User: The target is 3-hydroxyacyl-[acyl-carrier-protein] dehydratase FabZ.

Target sequence: MDIDEIKKILPHRSPFLFVDEVLEVSEKRIVAKKNVRSDEYFFAGHFPGEPIMPGVLMVEAIAQAGGVLLLRNRKDAIPLFMAIDKARFRKIVKPGDELILEVELLQDRGRIVKIAGTAKVGGEIACEATILAGIRE

Starting minibinder: QRRRELRALRAAIEAPIERLEQMIRAFRRQSGQDDPDDEYALREAEQFLRFFQRRLDEVEAELQ

A model of the two together, with the target as the first chain:
């Protein structure tokens, strides 16, 4: 699934779209990726001489990958953050990195879903979080 | 026209603002624990919220 197909599922657009490609998707799991470019807006001032992807944006990337998983078969639904549980940041992500987003659906109660996700670089976890999302139609 | 472009840019900036506000509220629901990673992420989100708010102010000023 390429960026044009992702844009049909997610409402997010530049500069706040953080999923470039879907590599795998099943009923309860998705693997997607973001190429972390040197010209990303969030490197401006973060940090001078040491560009580092902000951790909060890795959580957002995980959530957007989860959005593709949840919404690809739904019409006009919008996932909303209700809670973010135990966000952990384990590895610095830099320009040129390929960020692999892996998300699993843990619970689906129709209007409320729970997902667990990781963002990895080179097979190592850079960010992990559990997200409780409301689905609004 | 220039005004149409500014209105489109305004809409493009308003979406991240709303998303960042949601994330800030979601992190604050966990705030009773004072986890350093959660506090760092909250401060980052607040910094980016202010960045987008300044961009929005600039666009709205040009629309007047």
């Amino acid at each position: 699934m390429d960026i044009d197909e992702i844009k049909k599922i997610l409402p997010h657009r530049s500069p706040f779209l953080f999923v470039d490609e879907v590599l795998e998707v099943s009923e309860k799991r998705i693997v997607a990726k973001k190429n972390v470019r040197s010209d990303e807006y969030f490197f401006a001032g973060h940090f001078p001489g040491e560009p580092i992807m902000p951790g909060v944006l890795m959580v957002e990337a995980i959530a957007q990958a989860g959005g593709v998983l949840l919404l690809r078969n739904r019409k006009d639904a919008i996932p909303l953050f209700m809670a973010i549980d135990k966000a952990r940041f384990r590895k610095i992500v830099k320009p040129g990195d390929e960020l692999i987003l892996e998300v699993e659906l843990l619970q689906d109660r129709g209007r409320i879903v729970k997902i667990a996700g990781t963002a990895k670089v080179g097979g190592e976890i850079a960010c992990e979080a559990t997200i409780l999302a409301g689905i609004r139609e | 026209q220039r005004r149409r472009e500014l209105r489109a840019l305004r809409a493009a900036i308003e979406a991240p603002i709303e998303r960042l506000e949601q994330m800030i509220r979601a992190f604050r629901r966990q705030s009773g624990q004072d986890d350093p990673d959660d506090e760092y992420a909250l401060r980052e989100a607040e910094q980016f919220l202010r960045f987008f708010q300044r961009r929005l102010d600039e666009v709205e000023a040009e629309l007047q």

All structures and binding outcomes here are computed predictions, not measurements.

Suppose A26L is introduced into the binder. What happens to its binding?

Reply: Probably little changes. Leucine adds hydrophobic bulk to the binder's first helix, but neither version can be placed reliably on the target, so there are no contacts to compare. The starting sequence remains the working design.

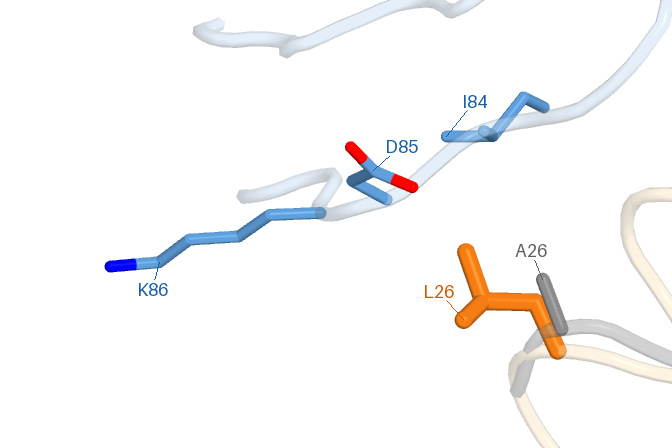
A26L near target I84, D85 and K86, with the old binder overlaid on the new pose, the old side chain gray, the new orange and target residues blue. Throughout, dashed lines are the polar contacts of just the one model drawn; the text counts only contacts that most of the models share.

User: If we make R29G, do we lose affinity?

Reply: No, predicted affinity is about the same. The first helix trades a long, positive side chain for flexible glycine, and the binder's placement stays uncertain. The mutation is not kept.

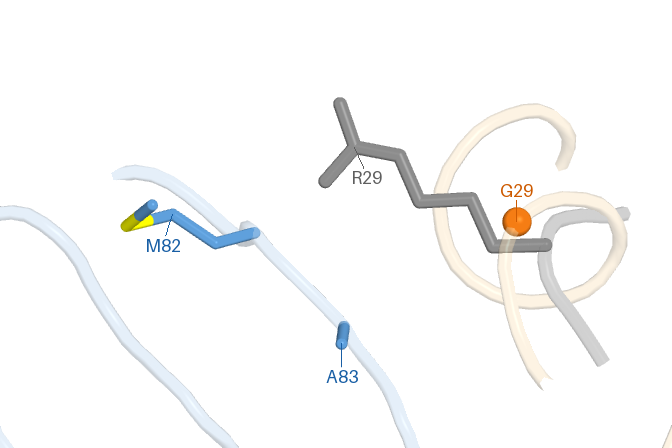
R29G with target M82 and A83.

User: Does the R29I mutant weaken or strengthen the association with the target?

Reply: It is predicted to do neither. Isoleucine just grazes target M82, whereas the arginine has no dependable placement. That touch seems too light to matter, and the working design stands.

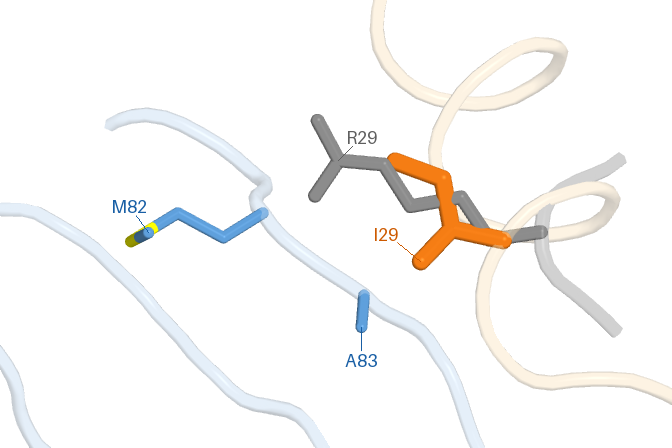
R29I with target M82 and A83.

User: Suppose P16I, A41L and F48H go in together. What happens to binding?

Reply: Probably very little. The first helix loses a proline, while the second gains a leucine and a more polar ring. The binding mode is unresolved before and after, and individual effects could be offsetting each other. None is carried forward.

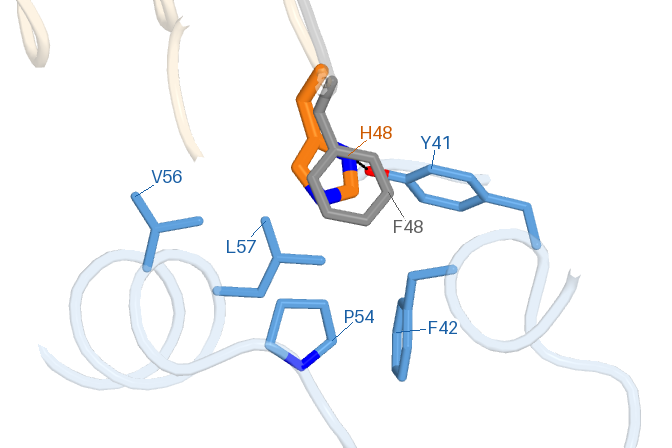
F48H with target Y41, F42, P54, V56 and L57.

User: If we make P16H, M23R and A41V, do we lose affinity?

Reply: Yes, predicted affinity falls, so all three are dropped. M23R puts a charge in place of a hydrophobic side chain, but without a trustworthy pose for either design, contacts cannot explain the loss or single out a mutation.

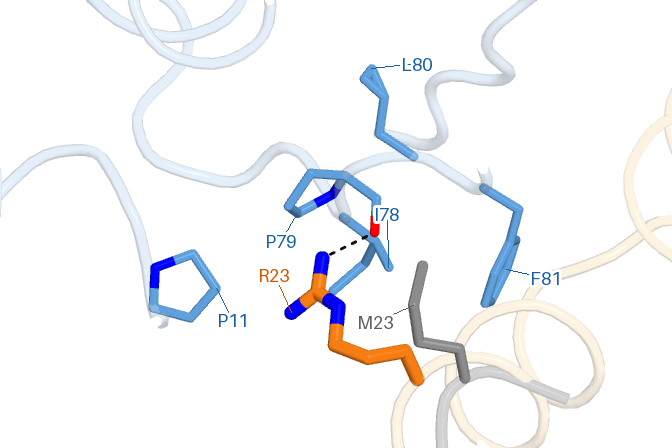
M23R near target P11, P79, L80 and F81, with the old binder overlaid on the new pose.

User: Does Y40R weaken or strengthen the association?

Reply: It strengthens it in the prediction. With tyrosine the binder has no clear placement; with arginine it settles into one, and R40, on the second helix, lies against target F89. Arginine's flat, charged end and long stem both suit aromatic rings, which may explain the gain. Y40R enters the working design.

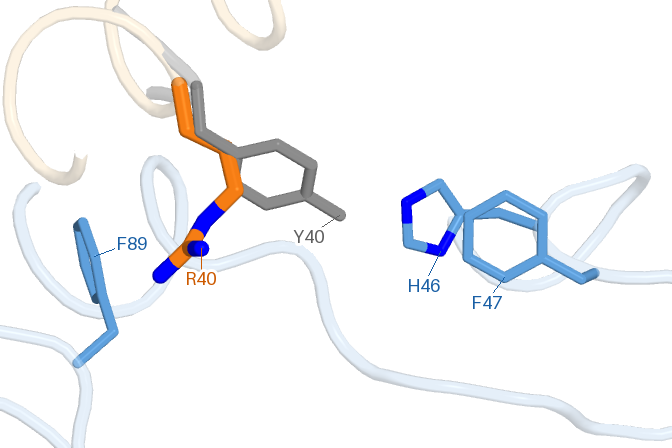
Y40R with target H46, F47 and F89.

User: Suppose we now introduce A26T. How does binding respond?

Reply: It probably weakens. In the working design, binder A26 nestles against A83 and I84 on a target strand, and with threonine the pose becomes uncertain. A branched, polar side chain may fit poorly so close to the strand, and threonine is also less favorable in a helix. Alanine stays.

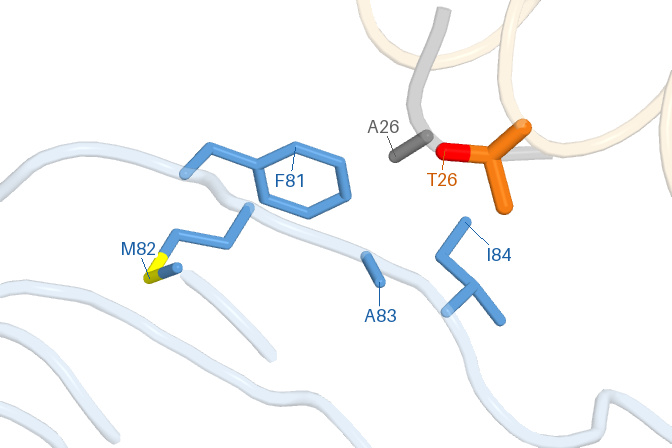
A26T with target F81, M82, A83 and I84.

User: If we make A26Q instead, do we lose affinity?

Reply: Yes, affinity is expected to fall. Alanine's fit against target A83 and I84 again gives way to an unresolved pose, suggesting little room here, so A26 is retained. Leucine's neutral result comes from a design with no settled pose to lose.

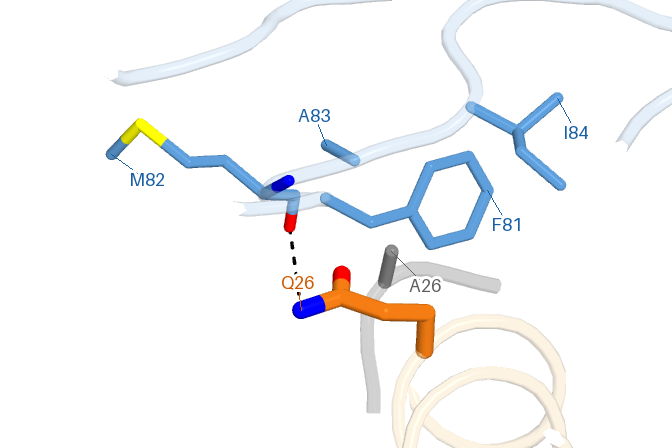
A26Q with target F81, M82, A83 and I84.

User: Does the R19K mutant bind more weakly or more strongly?

Reply: More weakly, by prediction. Binder R19 lies against target H12, F16 and F81, forms a salt bridge with E60 and hydrogen-bonds to the backbone of P79. Lysine keeps the charge, yet the binder is no longer reliably placed. The site probably needs arginine's broad guanidinium group, which can engage several partners at once. R19 stays.

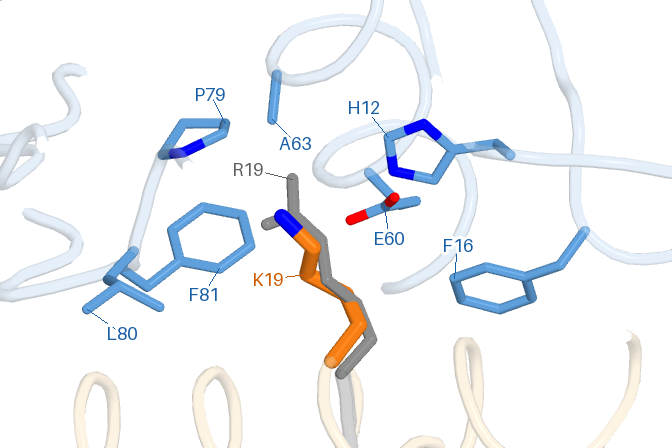
R19K with target H12, F16, E60, P79 and F81.

User: Suppose D37L is introduced. What happens to binding?

Reply: It likely weakens. Binder D37 rests against target R88 and F89 and hydrogen-bonds to the F89 backbone. Leucine's side chain cannot make that bond, and the mutant's pose is uncertain. The aspartate may help anchor the second helix, and it is kept.

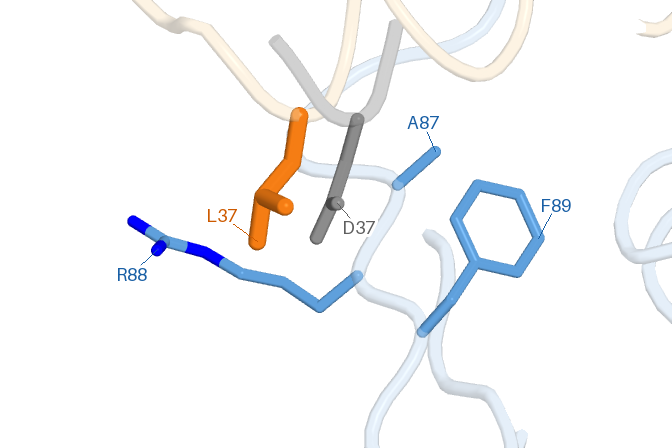
D37L with target A87, R88 and F89.

User: If we make P16A, do we lose affinity?

Reply: No, we gain predicted affinity, and P16A joins the working design. Both proline and alanine touch target F16, so contacts do not explain the gain. Alanine plausibly steadies the first helix by restoring the backbone NH that proline lacks. P16I and P16H restore it too, but their company of other mutations, in a poorly placed binder, could mask any benefit.

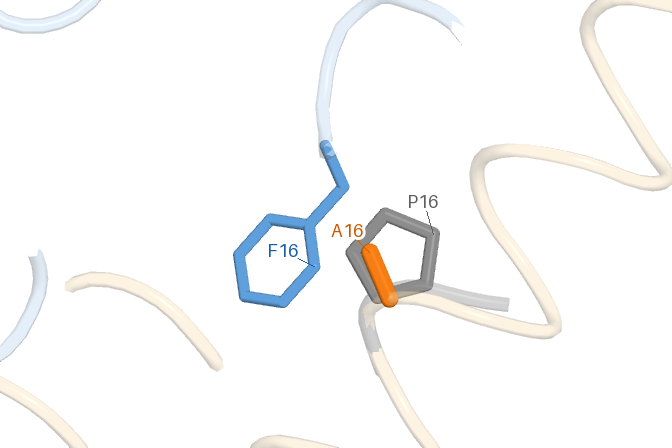
Binder P16A with target F16.

User: Does M23K weaken or strengthen the association?

Reply: It is predicted to weaken it greatly. Binder M23 fits among target V56, V59, E60 and F81, while the lysine mutant has no dependable pose. Burying a charge in this mostly hydrophobic patch probably costs more than pairing with target E60 could repay. Methionine stays.

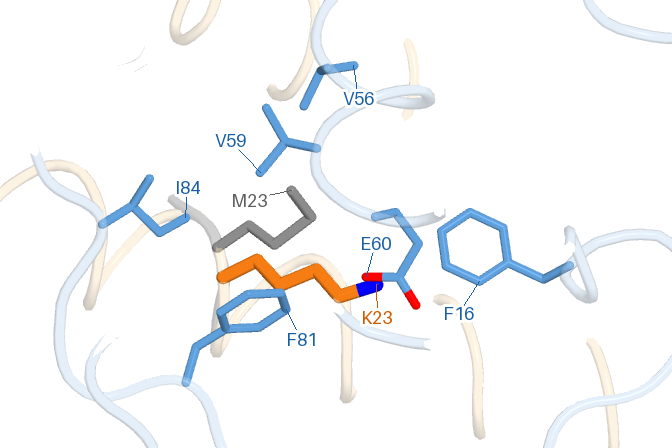
M23K near target V56, V59, E60, F81 and I84, with the mutant overlaid on the earlier design's pose.

User: Suppose we introduce F48Q. What happens to binding?

Reply: It likely improves. Binder F48 contacts target Y41, F42, P54, V56 and L57. Glutamine keeps only Y41 and L57 of these, but adds a hydrogen bond to that tyrosine. A well-placed polar group seems to be worth more here than broad hydrophobic coverage. F48Q is carried forward.

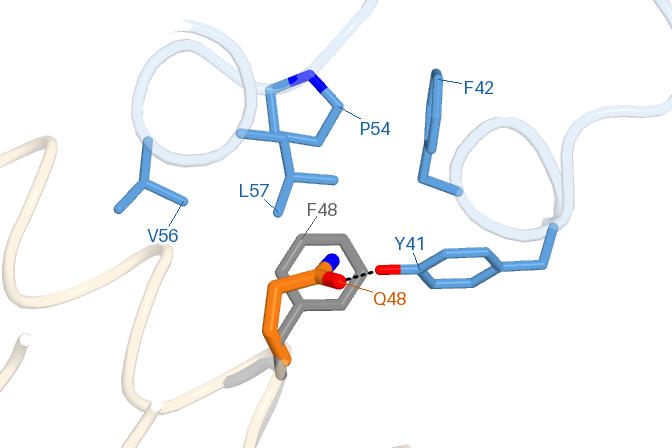
F48Q with target Y41, F42, P54, V56 and L57.

User: If we make A41F, does it cost affinity?

Reply: No, computed affinity rises. Binder A41 reaches only target F89, whereas phenylalanine also meets V56, V59 and I84, apparently filling a hydrophobic hollow between a target helix and strand. The earlier mutants containing A41L and A41V show no gain, but neither isolates this position. A41F joins the working design.

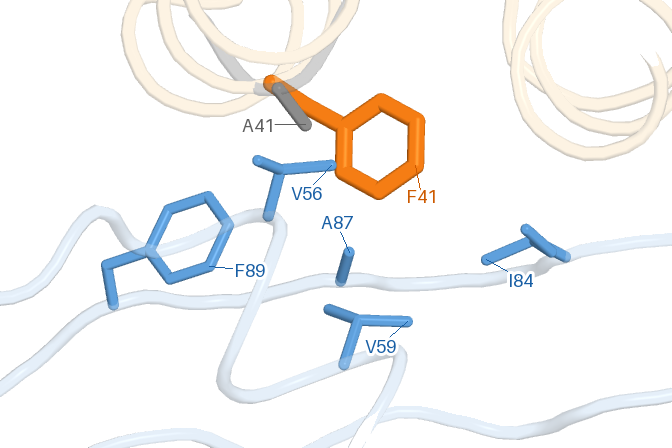
A41F with target V56, V59, I84, A87 and F89.

User: Does combining A15I, M23Y and R29A weaken or strengthen the association?

Reply: It weakens the modelled association. Binder I15 reaches target P11, where alanine has no steady contact. Binder Y23 hydrogen-bonds to target E60 but loses methionine's contact with V59, and R29A removes a hydrogen bond to the target's M82 backbone.

Elsewhere, binder Q30 gains a bond to the target's I84 backbone, while binder R19 loses target H12, F81 and its bond to P79. No single mutation can be blamed from this mutant alone, and none is kept.

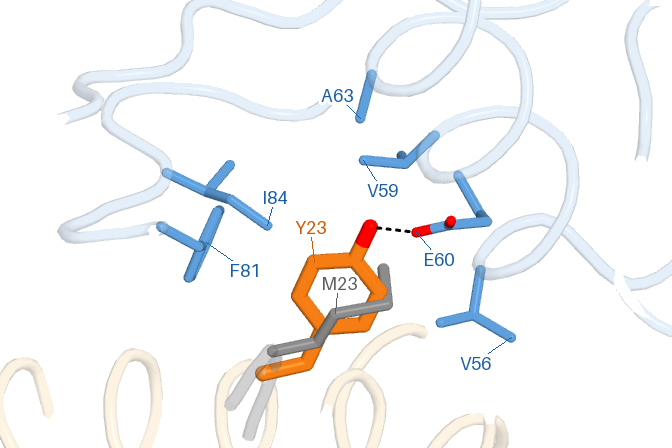
M23Y in the combined mutant, with target V56, V59, E60, F81 and I84.

User: Suppose M23Y goes in alone. What happens then?

Reply: Binding probably weakens. Tyrosine again bonds to target E60 and gives up V59, and binder Q30 again bonds to the target's I84 backbone. Binder R19 loses target H12 and its bond to P79, and binder Q22 loses its bond to the target's F81 backbone. The rigid ring seems to dislodge its neighbors, outweighing the new hydrogen bonds. M23 stays.

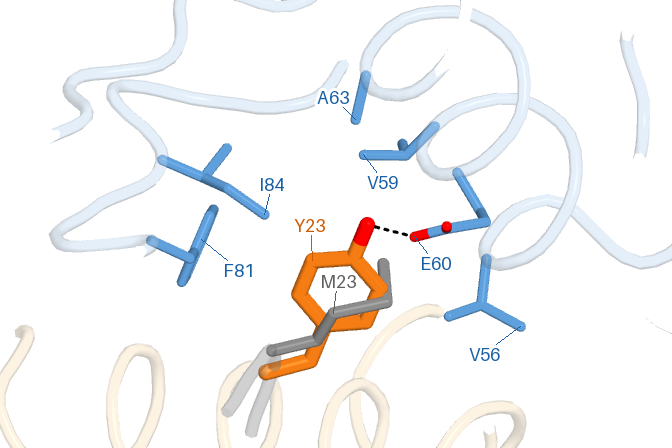
M23Y alone, with target V56, V59, E60, F81 and I84.

User: If we make Q30W, do we lose affinity?

Reply: Yes, predicted affinity falls sharply. Q30, in the binder's connecting loop, touches target A83, whereas tryptophan lies against D85 and K86. A large ring may be poorly suited to these charged residues, though that shift alone hardly explains so large a loss. Glutamine is retained.

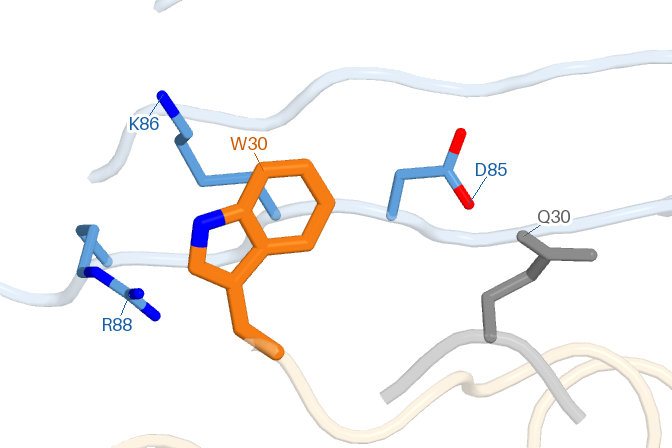
Q30W near target D85, K86 and R88, with the old binder overlaid on the new pose.

User: Does the mutant with Q1S, D38G and F51Y weaken or strengthen the association?

Reply: It is expected to strengthen it, and all three are kept. Binder position 1 has no lasting target contact either way, and both rings at position 51 rest against target Y41. D38G removes a salt bridge with target R88, but binder D37 forms one instead. Binder A26 also gains a backbone-to-backbone hydrogen bond with target I84, and binder Q33 bonds to the target's A87 backbone. The binder may sit more snugly along that strand, but the credit belongs to the set.

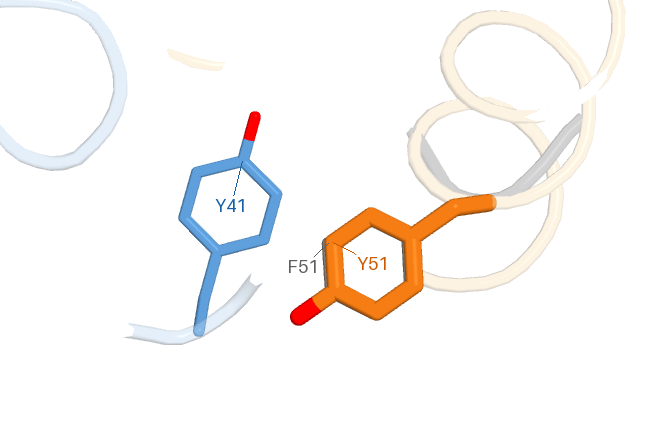
F51Y with target Y41.

User: Which design is best overall, and what does this target want from a binder?

Reply: The best carries Q1S, P16A, D38G, Y40R, A41F, F48Q and F51Y. It is predicted to bind far better than the start, with a confidently modelled interface.

Its sequence: SRRRELRALRAAIEAAIERLEQMIRAFRRQSGQDDPDGERFLREAEQQLRYFQRRLDEVEAELQ

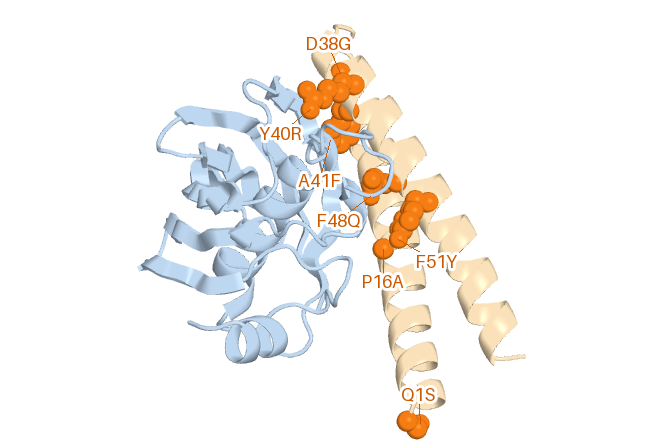
The whole final complex, with the target pale blue, the binder pale orange and side chains that differ from the start as orange spheres.

On the binder's first helix, the predictions favor arginine at 19, linking target E60 and the P79 backbone, and flexible, hydrophobic methionine at 23, against target V59, F81 and I84. They favor small alanine at 26, close to the target strand, and alanine over proline at 16.

On the second helix, they favor aspartate at 37 beside target R88, arginine at 40 against target F89, phenylalanine at 41 in the hydrophobic hollow, and glutamine at 48 to bond with target Y41. Binder Q22, R29, Q33 and E44 add hydrogen bonds to the target's backbone, though their individual worth is not established.

The predictions argue against lysine at binder position 19, a positive charge or tyrosine at 23, larger polar residues at 26, tryptophan at 30 and leucine at 37. They favor filling hydrophobic space where the surrounding hydrogen bonds can survive the change.